The surface this nanobody covers on its target, a bacterial DUF2288 domain-containing protein, is pieced together from helices, strands and the loops between them. Hydrophobic side chains, including a tryptophan, lie next to loops that carry both acidic and basic residues.

The target sequence: MPTTQPLEDQDALERARINQETARLPWRELQRFFAQGRVIAVAPELDLVELALRCSRDEAQTIAADLEQGRLAPVSDDQARTWLETDAEVWAVVVKPWVLVQDRA

The starting nanobody: EVQLVESGGGLVQPGGSLTLSCAASGSIYSIFIMAWYRQAPGKKRELVAGITSGGYIKYMDSVKGRFTISRDNAKNSVYLQMNSLRAEDTAVYYCAARTFFGMLPDYWGQGTLVTVSS

The two are predicted to dock like this:
């Protein structure tokens, strides 16, 4: 019988925290993290909050699939330059030590 | 570069307890997961417990309820409290650190021997 389970409650709380901490901000404000190699680009078809939850729980197989298919990748120099030149804003959320960013037009 | 130094291994009787410690130094801000692995003679190295930077914890099934992993970010240290020890827990225990999601550890300690014997 499903009841109040600690793991399900922790997932719901963590999802809510991630959603509350997800923000849209200028790419130029992430330059320190980009210079450190800590910024990961997330493909627009992925739900950023759900992905961040999966990452925070180290759900290895689904993350490996996303990496292999290019849905997750370090932000490239070309993309970073384009975002600077266009003064772009990105959705961002932190899964320490990483910053996940998504360009949602 | 991350350096990991384990301590706390030794000889203990079945049913006894032992605490392993691992101190990390160097580029510690790059670490996502700190973990303990173990390797018994003739067996593959296996994950015992891991803890993410955000505090999410995983245990192998055979140690759940007996072992507790914890992380002290101020000291850049991870601990493994091992209770109700059994002969099957005898192994070299390794501290490990991983910088990215879902991958094998990037950094390993030298290992500390735990022997559970009457």
């Amino acid at each position: 019988m499903p009841t109040t389970q600690p793991l399900e409650d922790q997932d719901a709380l963590e999802r809510a925290r991630i959603n509350q901490e997800t923000a849209r901000l200028p790419w130029r404000e992430l330059q320190r993290f980009f210079a450190q190699g800590r910024v990961i680009a997330v493909a627009p078809e992925l739900d950023l909050v759900e992905l961040a939850l999966r990452c925070s729980r180290d759900e290895a197989q689904t993350i490996a699939a996303d990496l292999e298919q290019g849905r997750l990748a370090p932000v490239s120099d070309d993309q970073a330059r384009t975002w600077l030149e266009t003064d772009a804003e990105v959705w961002a959320v932190v899964v320490k030590p990483w910053v996940l960013v998504q360009d949602r037009a | 570069e991350v350096q990991l130094v384990e301590s706390g291994g030794g000889l203990v009787q079945p049913g006894g307890s032992l605490t392993l410690s691992c101190a990390a130094s160097g580029s510690i801000y790059s670490i996502f997961i700190m973990a303990w692995y173990r390797q018994a003679p003739g067996k593959k190295r296996e994950l015992v417990a891991g803890i993410t930077s955000g505090g999410y914890i995983k245990y192998m099934d055979s140690v759940k309820g007996r072992f507790t992993i914890s992380r002290d970010n101020a000291k850049n240290s991870v601990y493994l409290q091992m209770n109700s020890l059994r002969a099957e827990d005898t192994a070299v225990y390794y501290c490990a650190a991983r910088t990215f999601f879902g991958m094998l550890p990037d950094y390993w300690g030298q290992g500390t021997l735990v022997t559970v014997s009457s």

All structures and binding outcomes here come from computation, and none has been measured. Residues are numbered sequentially along each chain, without an antibody numbering scheme. Each step edits the working design, meaning the best variant so far, and is judged against it.

What does Y56G do in the binder's CDR2, where the tyrosine rests against target R57? The variant scores far below the starting design, and the model finds no convincing way to dock it. Glycine removes the ring and loosens the backbone, and either could be responsible.

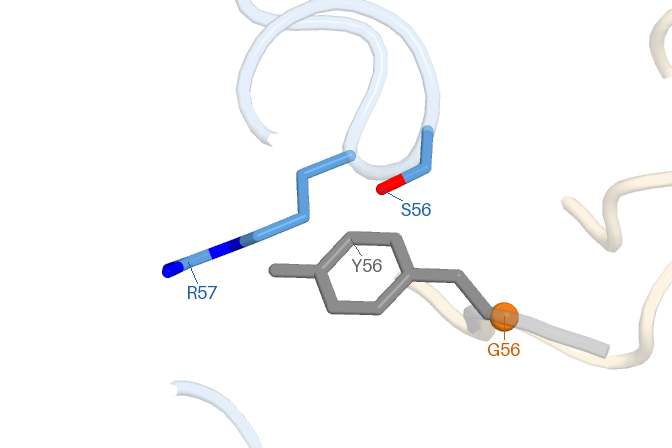
Y56G laid onto the earlier pose, with the old side chain in gray, the new residue in orange and target S56 and R57 in blue. Dashes in these pictures mark polar contacts in a single prediction; some don't hold up in repeat predictions, and the text doesn't count them.

How does F32Y fare, adding a hydroxyl to the CDR1 ring that lies against target D58 and P97? It is predicted to be very harmful, leaving no reliable binding pose. A hydroxyl may be costly to bury here, even on an otherwise identical ring.

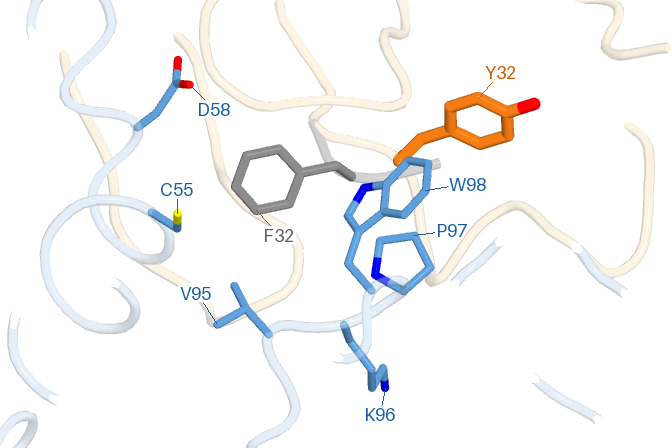
F32Y overlaid on the earlier pose, near target C55, D58 and P97.

What about S53W, at a CDR2 serine that touches target K96 and hydrogen bonds to its backbone? By the model, this variant is much less likely to bind, and its placement is uncertain. Tryptophan is probably too bulky so close to the target's main chain.

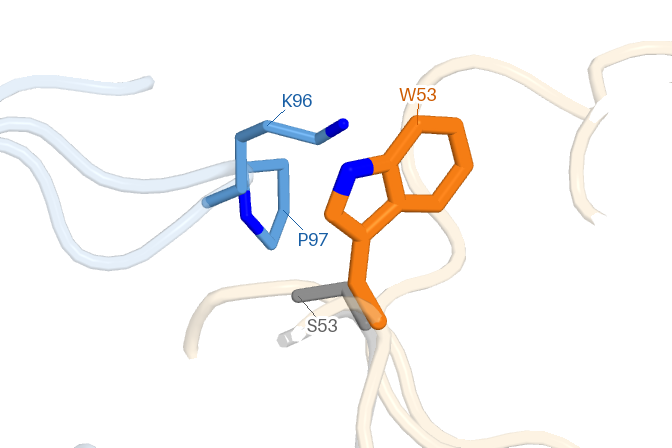
S53W set into the earlier pose beside target K96 and P97.

What happens when F32Y, Y56N and F101L come together? Binder F32 meets target D58 and P97, Y56 meets R57, and F101 in CDR3 nestles among target C55, I63, V95, W98 and L100. The combination is expected to hurt badly and gives no dependable complex. Leucine may underfill that hydrophobic pocket, but F32Y is damaging alone, so the other edits cannot be judged.

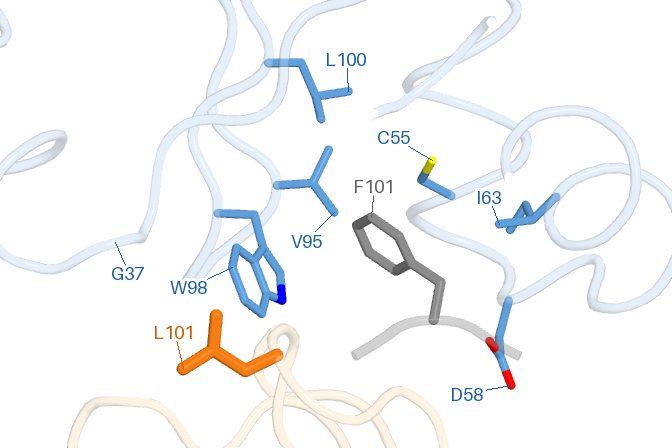
F101L laid onto the earlier pose among target C55, I63, V95, W98 and L100.

How does the model treat I33P, at a CDR1 isoleucine that leans on target D58? It scores far below the working design, with no settled pose. Proline removes a backbone NH and restricts the chain, which could distort the end of this loop.

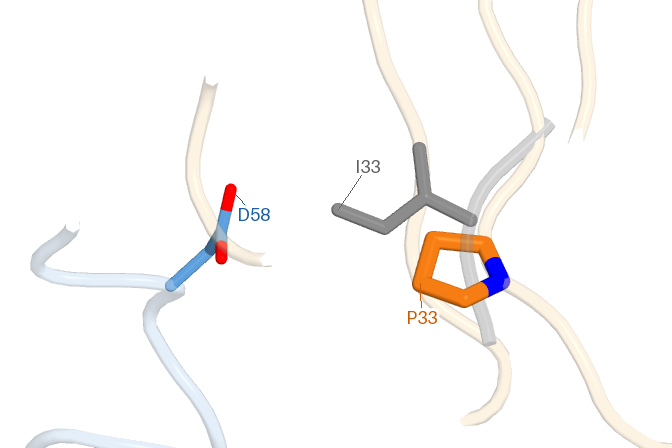
I33P superimposed on the earlier pose next to target D58.

What comes of combining S53D, T99M and F100V? Binder S53 contacts target K96, T99 makes a backbone hydrogen bond to target W98, and F100 covers target I40, L67 and W98. The set is predicted to be strongly harmful, and the binder cannot be placed with confidence. Losing an aromatic ring from a hydrophobic patch is a plausible cause, though any of the three edits could contribute.

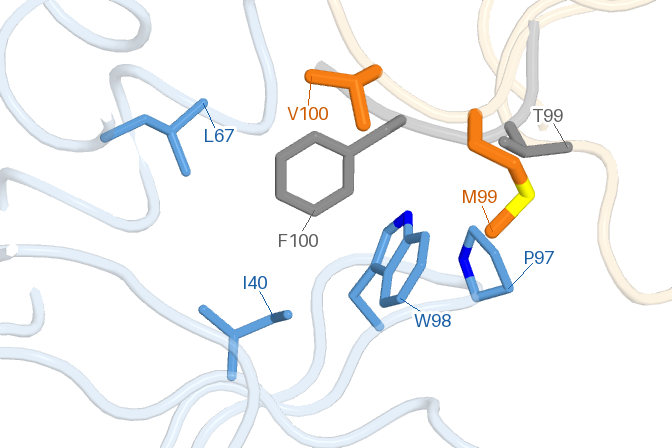
F100V and T99M on the earlier pose, with target I40, L67, P97 and W98.

What is the result of F32M, which puts a flexible chain in place of the binder ring lying against target D58 and P97? It scores far below the working design, and the model cannot settle on a bound position. Methionine is hydrophobic but lacks a flat face. Together with the tyrosine result, this suggests that the position suits a ring with no polar group attached.

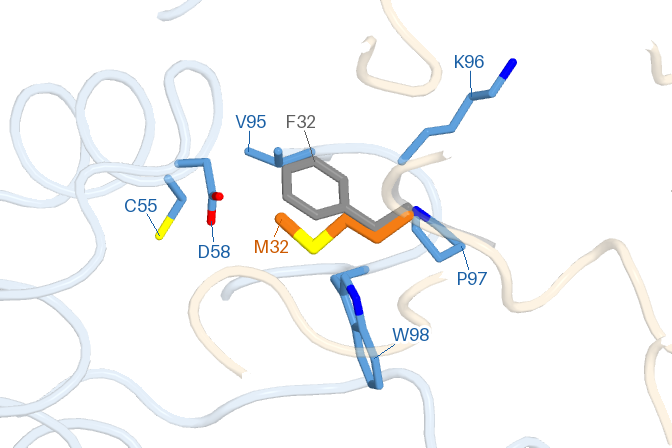
F32M set into the earlier pose near target C55, D58 and P97.

And T99F alone, at the CDR3 threonine whose backbone bonds to target W98? The model makes it far less likely to bind and offers no trustworthy pose. A backbone bond depends on loop shape, which the small, branched threonine may support better than a large ring does.

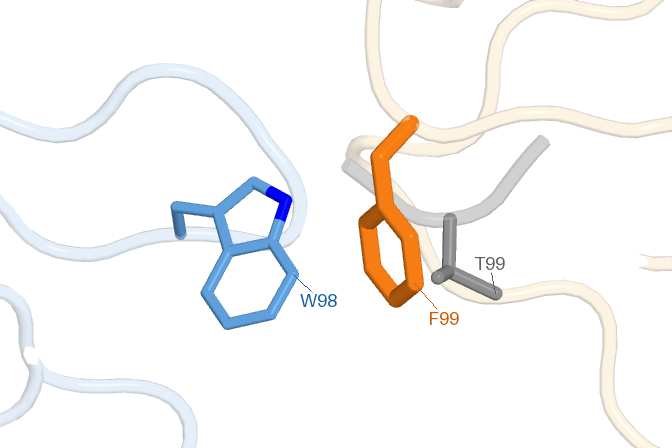
T99F overlaid on the earlier pose beside target W98.

What is the effect of Y29S, where the binder's tyrosine only grazes target R38 and P97? It is expected to hurt a great deal, and no clear docking emerges. Such light contacts do not explain the loss.

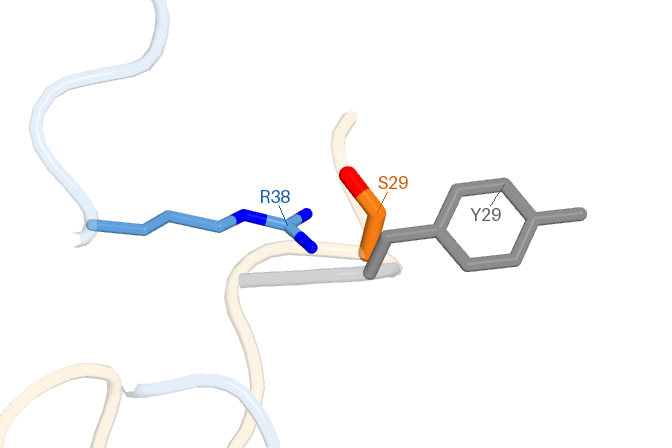
Y29S placed on the earlier pose near target R38.

What follows from I31W, enlarging a CDR1 residue that just brushes target P97? The variant scores far below the working design and has no convincing pose. Tryptophan may crowd the loop or the target. The starting sequence remains the working design.

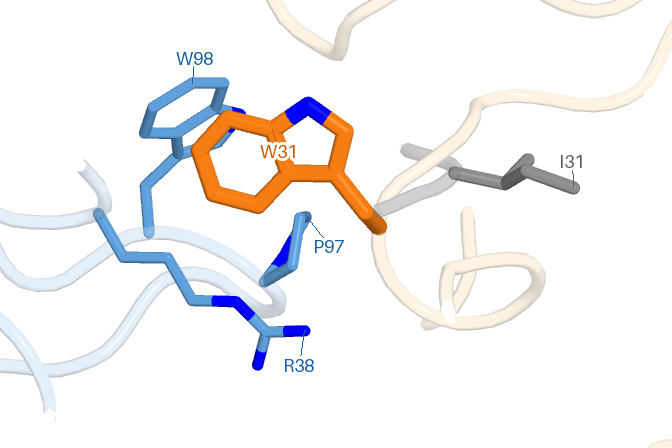
I31W laid onto the earlier pose, with target R38, P97 and W98.

How about I33R, replacing the binder isoleucine that sits against target D58? This edit is predicted to be helpful and joins the working design. R33 forms a salt bridge with D58, as binder R98 also does. An acidic side chain probably finds a better partner in arginine than in a hydrocarbon.

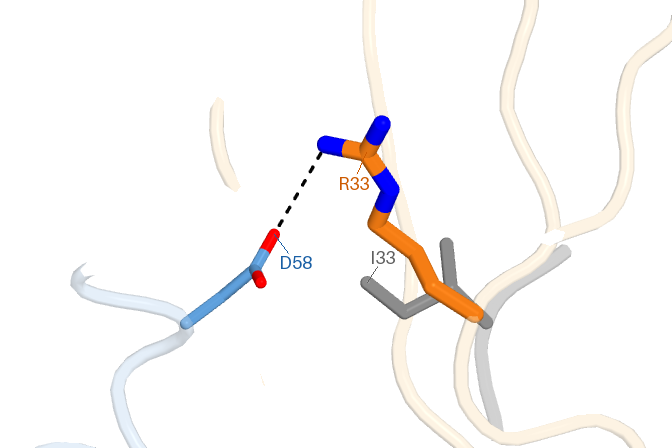
I33R next to target D58.

What do S53Y, Y56N and F100H do as a set? In the working design, S53 lies against target K96, Y56 against R57, and F100 against I40, L67 and W98. By the model, the variant is much less likely to bind, with no secure placement. Crowding at 53, a lost ring at 56 and added polarity at 100 are all possible causes that this step cannot separate.

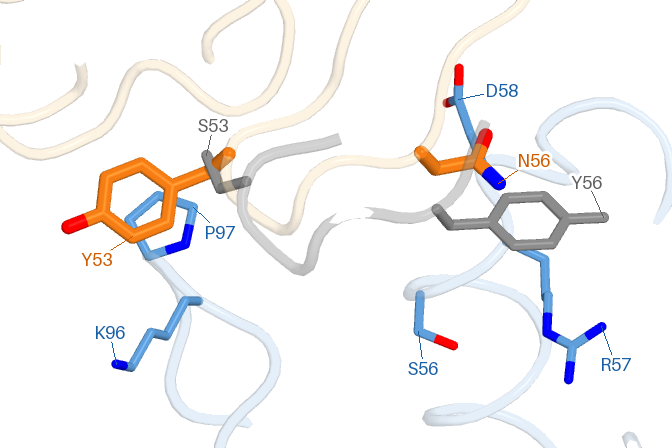
Y56N and S53Y with target R57, D58, K96 and P97.

Where does Y56R lead, exchanging the binder tyrosine beside target R57 for arginine? It is predicted to be very harmful, and the pose becomes uncertain. Two positive charges may repel, but glycine also fares badly here, so the shared explanation is probably the loss of an aromatic face for R57 to lie on.

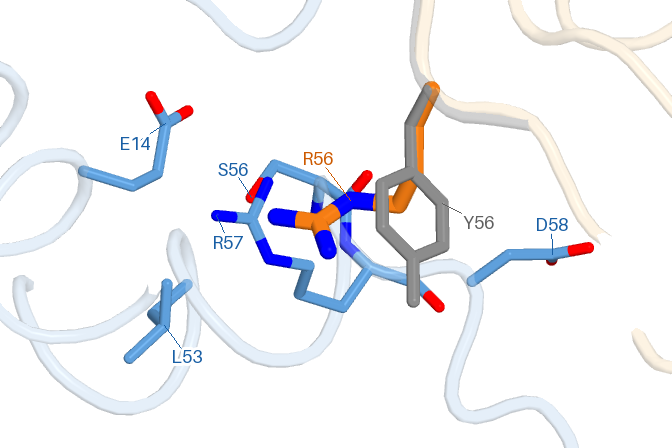
Y56R superimposed on the earlier pose near target S56, R57 and D58.

What does M103Y bring to CDR3, where methionine contacts target A60 and A64? It scores above the working design and is carried forward. The tyrosine rests on A60. A flat, rigid ring may suit this alanine-lined helix better than a flexible chain, although the contacts alone do not account for the gain.

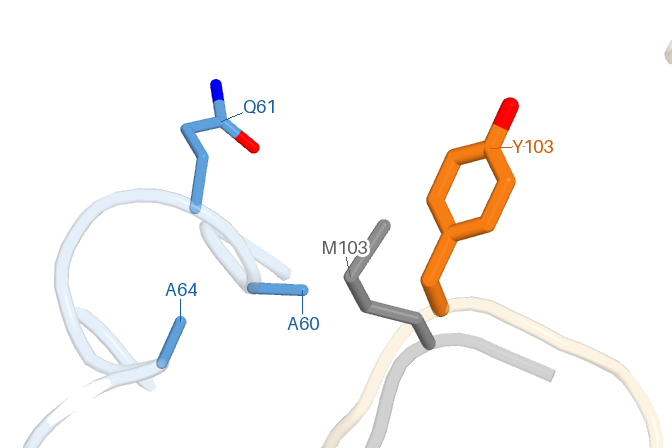
M103Y beside target A60, Q61 and A64.

How does S53A turn out, removing the hydroxyl from the binder serine against target K96? It is expected to hurt considerably and is set aside. Alanine still touches K96, and the serine's original hydrogen bond is already absent from the working design, so the contacts leave this drop unexplained.

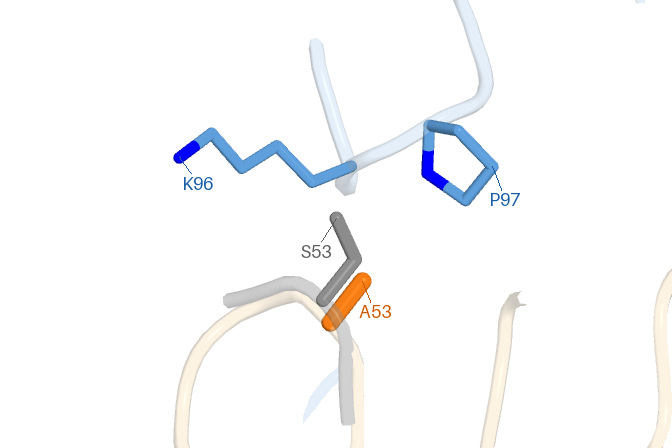
S53A next to target K96 and P97.

What if Y29S, S30R and S53A are made at once? Binder Y29 now has no consistent target contact, S30 skims target R38, P97 and W98, and S53 touches K96. The trio is more likely to bind, by the model, and all three edits enter the working design. R30 hydrogen bonds to the backbone of target G37 and lies along R38 and W98, while S29 grazes P97 and A53 stays against K96. The arginine's reach is a plausible source of the gain, but this step does not isolate it. Both companion edits score far lower when made alone in earlier designs, a reminder that context can matter.

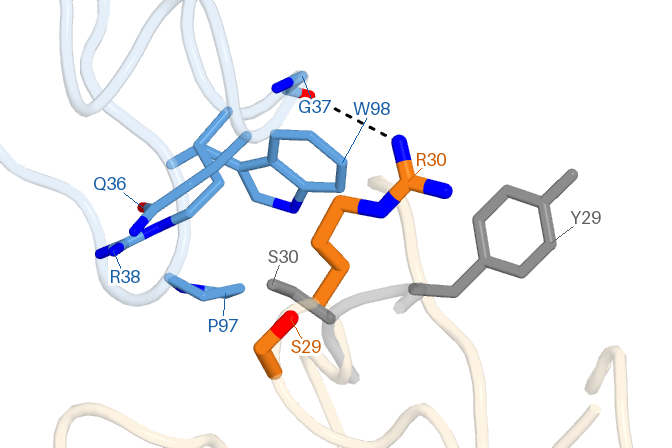
S30R and Y29S with target G37, R38, P97 and W98.

How do I31V, F32Y and Y103K perform together? Binder I31 lightly touches target P97, F32 sits on D58 and P97, and Y103 now covers A60 and Q61. The variant scores far below the working design. V31 still brushes P97, and Y32 keeps the ring's contacts while adding hydrogen bonds to the backbone of target C55 and D58. K103 makes only glancing contact with A60 and A64. Poorer packing on the helix or the cost of burying a hydroxyl may outweigh the new bonds.

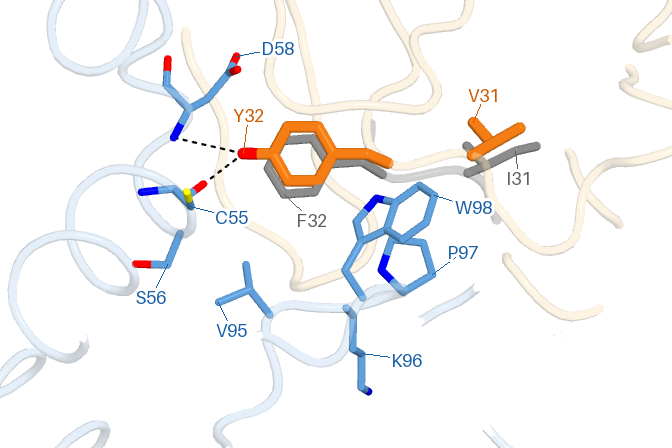
F32Y and I31V near target C55, D58 and P97.

What does R30G do to the binder arginine that bonds to the backbone of target G37 and lies along R38 and W98? It is predicted to be strongly harmful, so R30 stays. Glycine scarcely reaches P97 and W98. This supports a real role for the arginine's contacts, though extra loop flexibility could add to the loss.

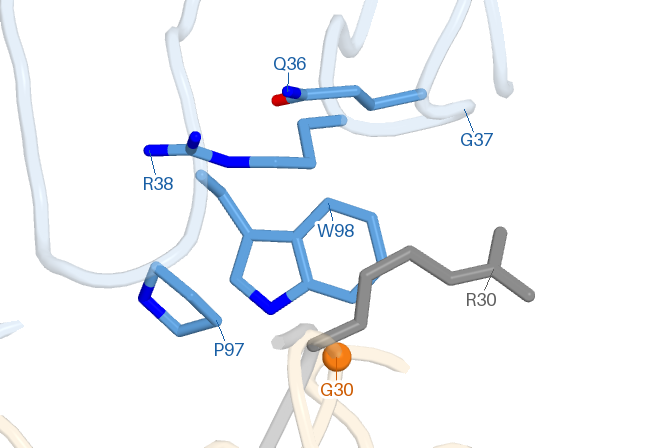
R30G with target G37, R38, P97 and W98.

The best design overall carries Y29S, S30R, I33R, S53A and M103Y. It scores far above the start, and its interface is predicted with confidence.

Its sequence: EVQLVESGGGLVQPGGSLTLSCAASGSISRIFRMAWYRQAPGKKRELVAGITAGGYIKYMDSVKGRFTISRDNAKNSVYLQMNSLRAEDTAVYYCAARTFFGYLPDYWGQGTLVTVSS

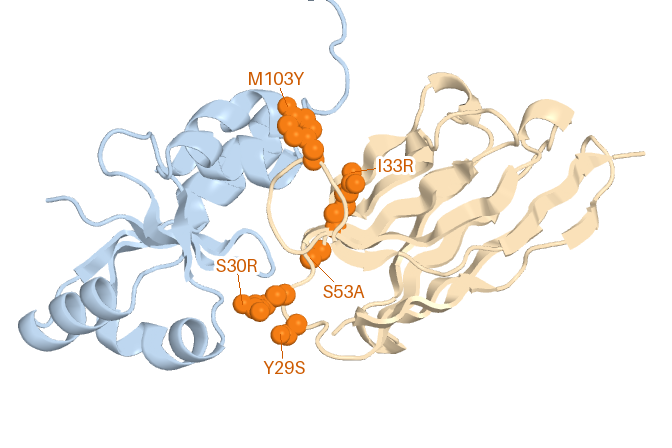
The whole final complex, with the target in pale blue, the binder in pale orange and the side chains that differ from the start as orange spheres.

For this target, the predictions favor positive charge around D58 and aromatic rings over the neighboring hydrophobic surface. Binder R33 and R98 form salt bridges with target D58, while binder K58 bonds to the backbone of target R57 and D58. In CDR3, F100 and F101 cover the patch around target W98, T99 holds a backbone hydrogen bond to that tryptophan, and Y103 lies on the helix at target A60 and Q61. Elsewhere on the binder, the model prefers a long arginine at 30 to reach target G37 and R38, phenylalanine at 32 against D58 and P97, and tyrosine at 56 against R57.

The predictions argue against large rings at binder positions 31, 53 and 99, proline at 33, glycine at 30, tyrosine or methionine at 32, and removing the ring at 56. Position 53 appears to need a small residue, though alanine there, like serine at 29, scores well only in the combination that includes R30.